Client: What stands out on this target is a positively charged arginine lying close to acidic side chains, so any charge a binder brings there meets both attraction and repulsion. The target is a YpoC-like domain-containing protein from Bacillaceae, and the binder is a nanobody.
Target sequence: MELHVPFALDHPFFHELIKSPLVITADITLFSNEISHYSGRGGKRPWNEPRQSVQSLYSGWVGLEEEISEAFKKRDKSAIRASMRKGTGLFLHLLFWSNGQAVTLARFPDISGLTVKPANCGERIQFLVDRPELFHSFIQLRELMDEQYKHFLVNLTKKK
Starting nanobody: QVQLQESGGGLVQAGGSLRLSCAGSGRTSGLDKMAWFRQAPGKEREFVSSINLNDGITVYRDSVKGRFTIARDNAANAVYLQMNSLKPEDTAVYYCAARARDEPGMYWGQGTQVTVSS

Co-folded model of the target and the binder:
């Protein structure tokens, strides 16, 4: 089977997740909406409705956090890498959709153009990709998720 | 070491309500999030709701939004899940879970059965 990944999503760390996508809800599957978007096909654009879509992404994180936690508890290196890839991908969706934008990896880890983001976000997401197997990376992922969701909620209350 | 104890499950007709409680004991000062999960027969365990113990932010599975409410008990170290407008598909064993800030695992209760008859 030949995998064709749009240029905007062509980062080796995430190829497996595009090949075997993570379903969050009936309407949200990681990267699937972006693939349709960057391929010029029609479809839903959840980043245009962030109030609903970001909440759904974070809800999916709570379940995934348990999966990652279990993998680390078992010291299962394969499960750790696979589940941390899912978590990092989910964070990227949370990050970009919070800013009303589709995910793009073309300038990864440069996200300086995003307004609603955690401090030092670029460095932190690069570290997750470089060392997904470390327990410290899991703690960082937890922090990024909680910080981003809190920033998003605060940003909503500042809007009219 | 944290122990979690659920209570409040039972049999209820569709449209009815139940309140689940989860009390924590032991070294609870390090907990920063508590959550409810559920598991129906033959299905995988699924997330229901969570509350961040530091800032009070709540999260709900889409299928329970507007029907379920998670909140802290004023007694501290406890949370409850108010379940309204119950449906047969809410039938499951409900588990309380808690996360400690600096630990990789989660603490789990033993579960409480909720059965919603049609």
Which residues matter most at the outset?

Consultant: The arginine is target R142, with target E65 and D146 nearby. Binder K33 and R99 both form salt bridges with that acidic pair, though R99 also sits near the like charge of R142. Elsewhere, binder I57 packs against target Y149, K150 and L153, while P104 lies on target F135. Numbers simply count along each chain. The structures and the binding effects are all computed; plausible as they may be, none has been measured.

Client: Start with R99 in the third loop, then. Trial 1 is the edit R99H, which replaces a side chain that bridges target E65 and D146 and packs on R142. What happens?

Consultant: By the model, the edit is about as likely to bind as the start, so the running best stays put. H99 hydrogen-bonds to target S69 and R142 but gives up both salt bridges. Losing attraction and repulsion together may roughly cancel out.

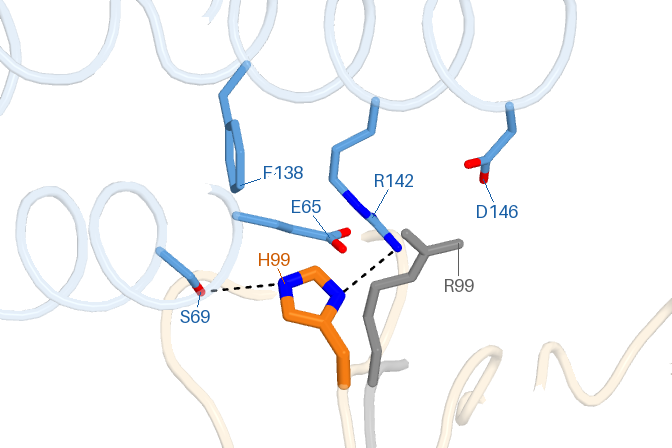
Close-up of R99H, with the old side chain gray, the new one orange, and target residues E65, S69, F138, R142 and D146 blue. Here and below, any dashes link polar atoms that lie close in one sampled model; the discussion ignores those that don't recur across predictions.

Client: Trial 2 moves to the second loop with S50D. The serine is small and only grazes target V62. Does an acid work there?

Consultant: It makes a far poorer predicted binder, and the edit is dropped. The model no longer settles on a trustworthy arrangement of the two proteins, so there are no new contacts to read. A likely reason is that a charged group suits the neighbourhood of apolar V62 badly.

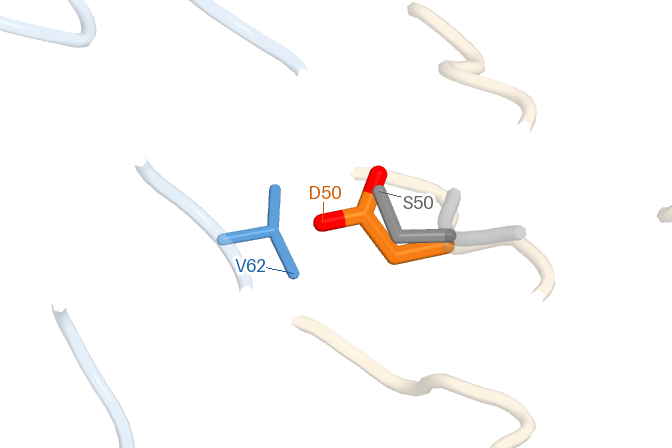
Close-up of S50D beside target V62.

Client: Trial 3 is D55G, also in the second loop. D55 makes only slight contact with target K150. Can it go?

Consultant: Not without cost: the edited design is less likely to bind, by the model, and the running best is unchanged. G55 has no lasting contact with the target. The aspartate's negative charge probably helps near the positive K150, even at the edge of contact.

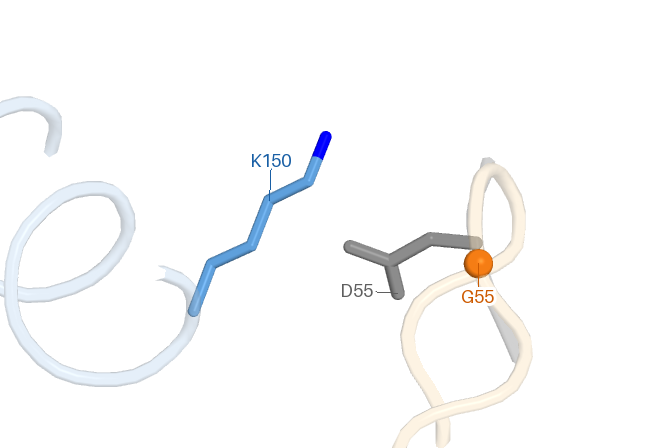
Close-up of D55G near target K150.

Client: Trial 4 is M106K, in the third loop. The methionine packs on target E66, so would a positive charge do better?

Consultant: The prediction is a poorer binder, and M106 stays. K106 does form a salt bridge with target E66, but binder K33 loses its own with target E65. The new charge pairing apparently doesn't repay what the methionine and K33 were giving.

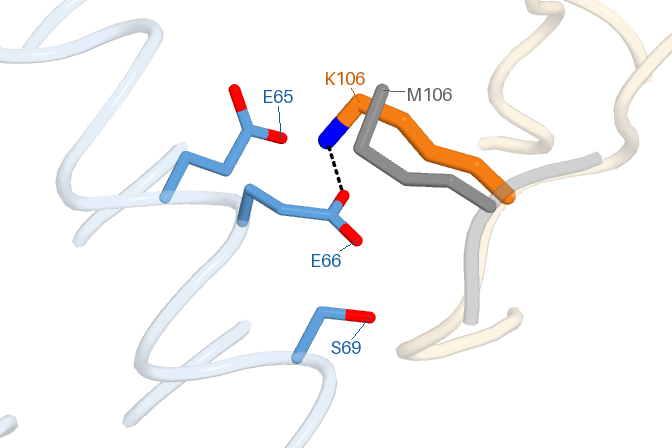
Close-up of M106K with target residues E65, E66 and S69.

Client: Trial 5 returns to position 99 with R99D, turning the charge around. The arginine still bridges target E65 and D146 beside R142. Does the reversal hurt?

Consultant: The model sees practically no difference, so the running best still carries R99. D99 pairs with target R142 but now sits near the like charge of E65, while binder R101 picks up a salt bridge with target D146. One set of attractions seems to stand in for another.

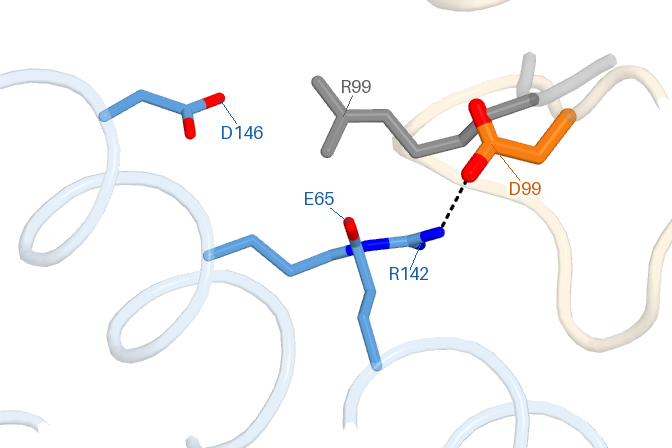
Close-up of R99D with target residues E65, R142 and D146.

Client: Trial 6 is E103Q. E103 hydrogen-bonds to target R142 through its backbone. Does the side chain's charge matter?

Consultant: Apparently not: predicted binding is level, and the edit isn't carried forward. Q103 keeps the same backbone hydrogen bond, which would explain why the side chain counts for little.

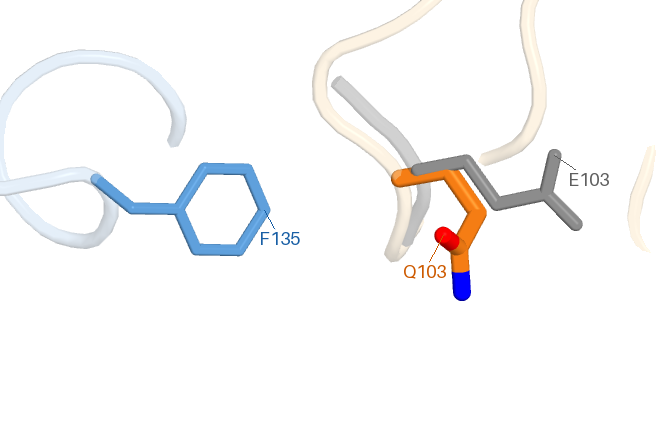
Close-up of E103Q, with target F135 drawn.

Client: Trial 7 goes to the first loop with K33R. The lysine hydrogen-bonds to target Y58 and bridges E65 and D146. Is arginine any different, given the same charge?

Consultant: It is a better predicted binder, and K33R becomes part of the running best. R33 keeps all those contacts and also packs on target V62. The larger side chain likely adds apolar contact without giving up its charge.

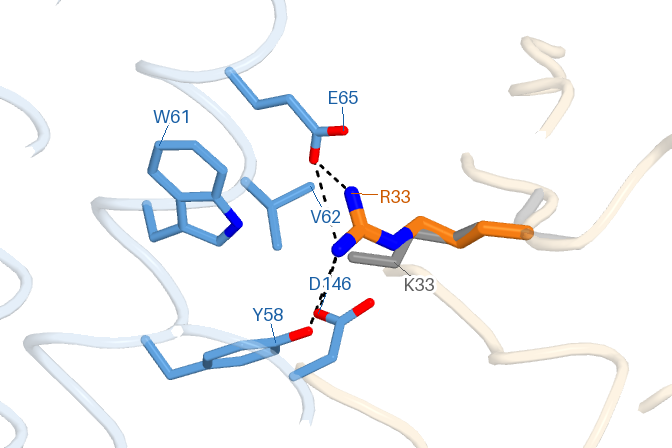
Close-up of K33R with target residues Y58, W61, V62, E65 and D146.

Client: Trial 8 is D102T, in the third loop, where the aspartate only brushes target F135 and I139. Does swapping the acid for a small neutral residue matter?

Consultant: The two designs are equally likely to bind, by the model, and D102 is retained. T102 still just grazes target F135. With so little contact before or after, there is probably little to win or lose.

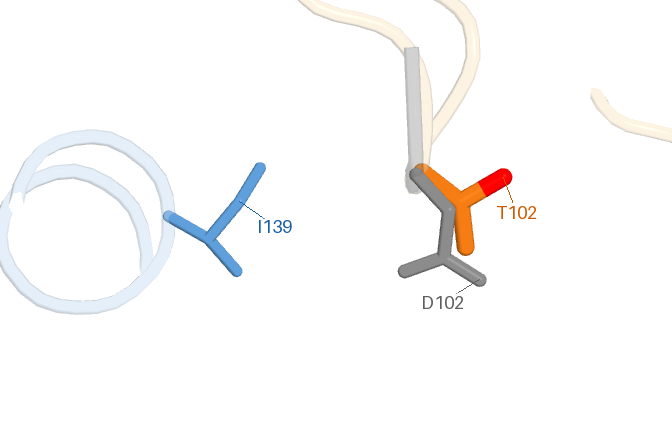
Close-up of D102T, with target I139 drawn.

Client: Trial 9 is P104V. The proline packs on target F135, and its backbone hydrogen-bonds to S69. What does valine do?

Consultant: The model rates this one more likely to bind, so V104 joins the running best. The backbone hydrogen bond remains, and the side chain now packs on target F72, F135 and F138. Wider apolar contact with those aromatic rings is the probable reason.

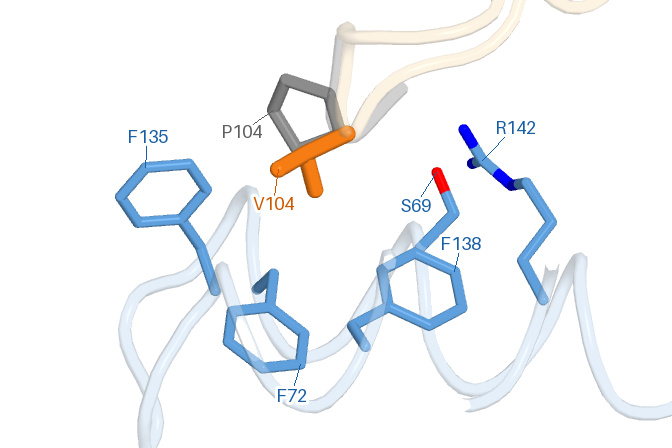
Close-up of P104V with target residues S69, F72, F135, F138 and R142.

Client: Trial 10 is next door: G105L. The glycine has no side chain and barely meets target S69 and K73. Is there room for a leucine?

Consultant: Seemingly yes. This is a better predicted binder, and L105 is carried forward. It packs on target F72 and K73, while binder R45 gains a salt bridge with target E70. The likeliest reason is that a large apolar side chain now covers a surface the glycine left open.

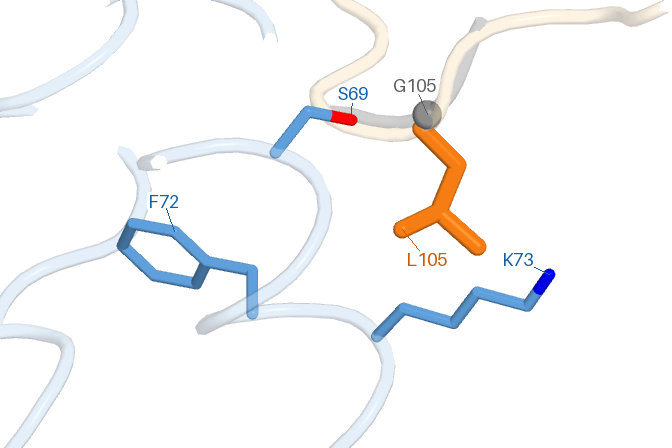
Close-up of G105L with target residues S69, F72 and K73.

Client: Trial 11 is A100V, where the alanine's backbone hydrogen-bonds to target R142. Does a bulkier apolar residue help here too?

Consultant: Predicted binding holds steady, and A100 stays in the running best. V100 only skims target R142 and loses that hydrogen bond, and V104 no longer packs on target F72. The contacts alone would suggest a loss, so they don't explain the even result.

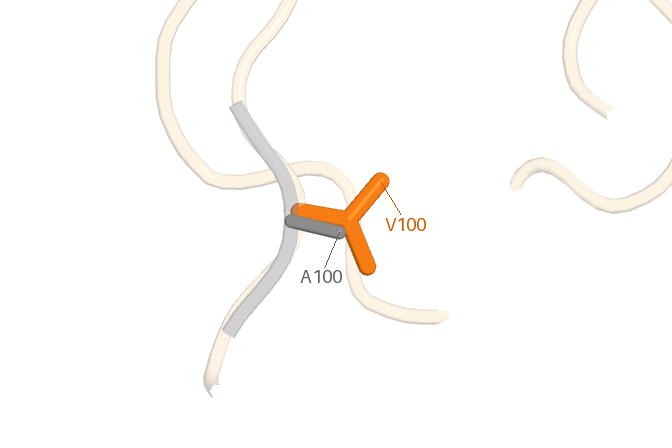
Close-up of A100V, with no target residue close enough to be drawn.

Client: Trial 12 is V104P, restoring the original proline now that R33 and L105 are in place. V104 packs on target F72, F135, F138 and I139. Is the valine still needed?

Consultant: The model can't separate the two, and the running best keeps V104. P104 retains the backbone hydrogen bond to target S69 and the packing on F135 and F138, but loses F72 and I139. Perhaps L105, which also packs on F72, makes the valine's extra reach less important.

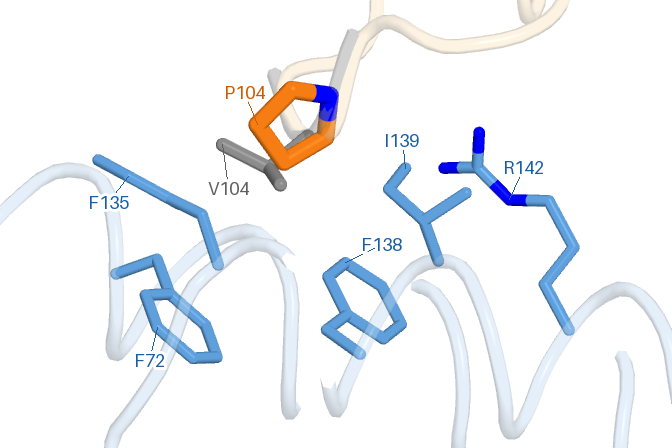
Close-up of V104P with target residues F72, F135, F138, I139 and R142.

Client: Trial 13 is R99Q, made in this newer background. R99 still bridges target E65 and D146 and packs on R142. Can a neutral polar residue replace it?

Consultant: It is a far poorer predicted binder, so R99 remains. Q99 hydrogen-bonds to target R142 and packs on it, but has no charge to offer E65 or D146. Binder D55 and I57 also lose contacts with target K150. The missing salt bridges probably contribute.

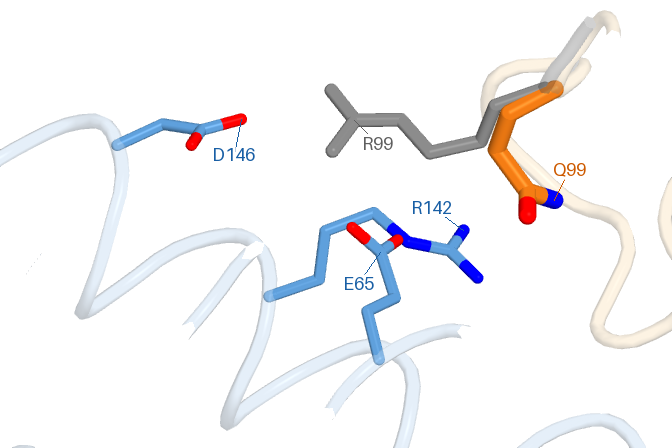
Close-up of R99Q with target residues E65, R142 and D146.

Client: Trial 14 is R99H again, this time in the newer background, with the same arginine contacts at stake. Does it come out level as before?

Consultant: No, here the histidine is less likely to bind, by the model, and the running best stands. H99 hydrogen-bonds to target E65 and packs on R142, but both of R99's salt bridges are gone. The arginine's charge appears to matter more in this background, though the contacts don't show why.

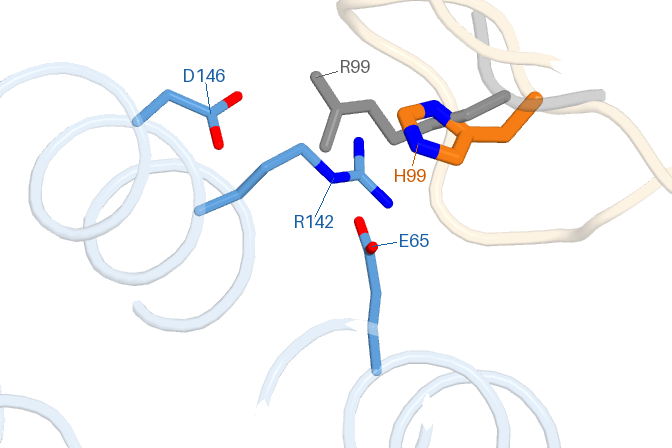
Close-up of R99H in the newer background with target residues E65, R142 and D146.

Client: Trial 15 is M106Y. The methionine packs on target E66 and S69, and its backbone hydrogen-bonds to S69. Would an aromatic ring hold on better?

Consultant: The model predicts a poorer binder, and M106 is kept. Y106 packs on target E65, E66 and S69 and hydrogen-bonds to E65, which looks like a gain on paper. The contacts don't account for the drop.

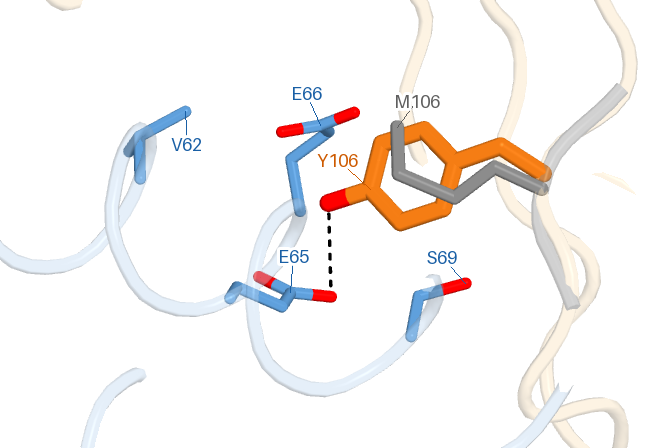
Close-up of M106Y with target residues V62, E65, E66 and S69.

Client: Trial 16 is S50K, putting a positive charge where the small serine just touches target V62. With acids nearby, does it help?

Consultant: It is much less likely to bind, by the model, and S50 stays. K50 reaches target Y58, V62 and D146, but binder R45 loses its salt bridge with target E70 and D55 loses its own with K150. A long charged side chain may simply be too large for this spot.

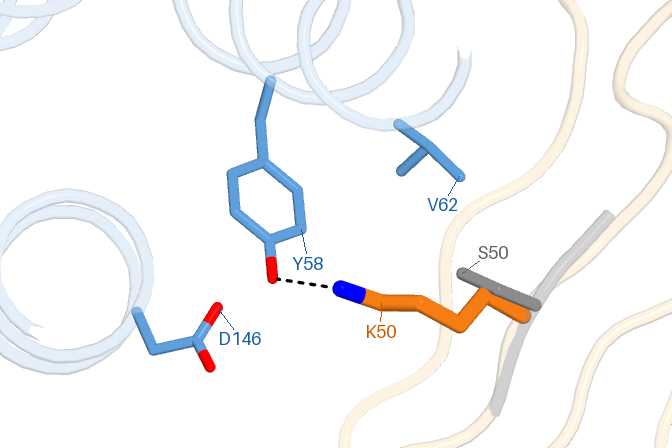
Close-up of S50K with target residues Y58, V62 and D146.

Client: Trial 17 is R33K, back to the original lysine. R33 packs on target V62 and bridges E65. Does the arginine still earn its place?

Consultant: It does, as far as the prediction goes: the lysine version is the poorer predicted binder, and R33 stays. K33 hydrogen-bonds to target Y58 and bridges both E65 and D146, yet loses the packing on V62. That again points to the arginine's apolar contact as the likely advantage.

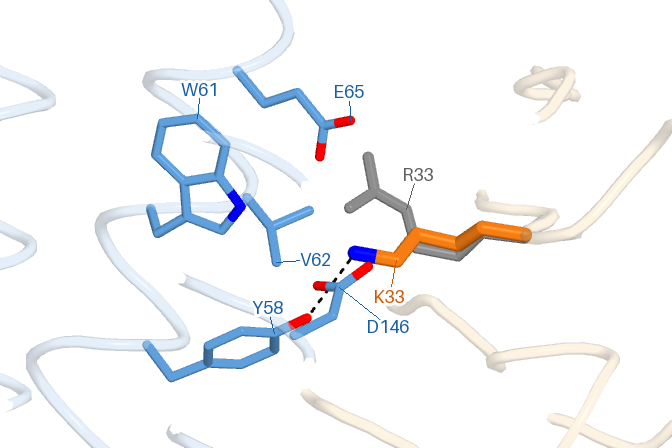
Close-up of R33K with target residues Y58, W61, V62, E65 and D146.

Client: So which design finishes as the overall best?

Consultant: The one carrying K33R + P104V + G105L, a far better predicted binder than the start.
Final nanobody: QVQLQESGGGLVQAGGSLRLSCAGSGRTSGLDRMAWFRQAPGKEREFVSSINLNDGITVYRDSVKGRFTIARDNAANAVYLQMNSLKPEDTAVYYCAARARDEVLMYWGQGTQVTVSS

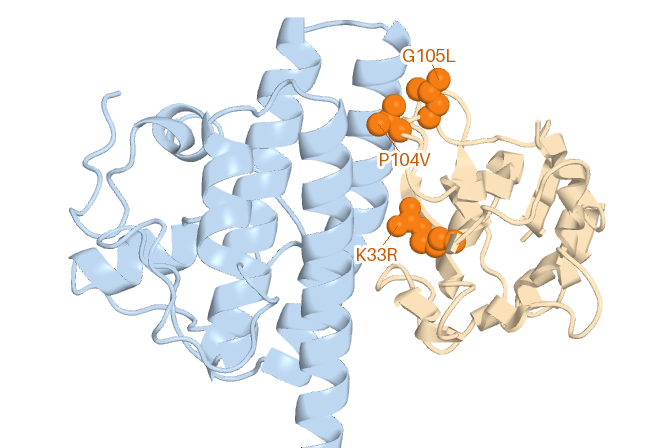
The whole final complex, with the target pale blue, the binder pale orange, and the side chains that differ from the start shown as orange spheres.

Client: What, then, does this target want from a binder?

Consultant: The predictions favor a positive, extended side chain at binder position 33, and arginine over lysine in both backgrounds, probably because it covers target V62 as well as meeting the acids. At 105 they favor a large apolar side chain against target F72 and K73, though only leucine is tried. At 104 an apolar residue suits the target's phenylalanines; valine beats proline at first but only matches it once R33 and L105 are present, so its share in the final design is uncertain.

Position 99 depends on its surroundings. Histidine and aspartate match arginine in the starting design, but in the later one histidine and glutamine both fall behind, so arginine is the safer choice there. Keep M106, since both lysine and tyrosine do worse, and keep an acid at 55 near target K150. Above all, avoid a charge of either sign at position 50, where the small serine is strongly favored. Positions 100, 102 and 103 tolerate the single changes tried, so they look like poor places to seek large gains.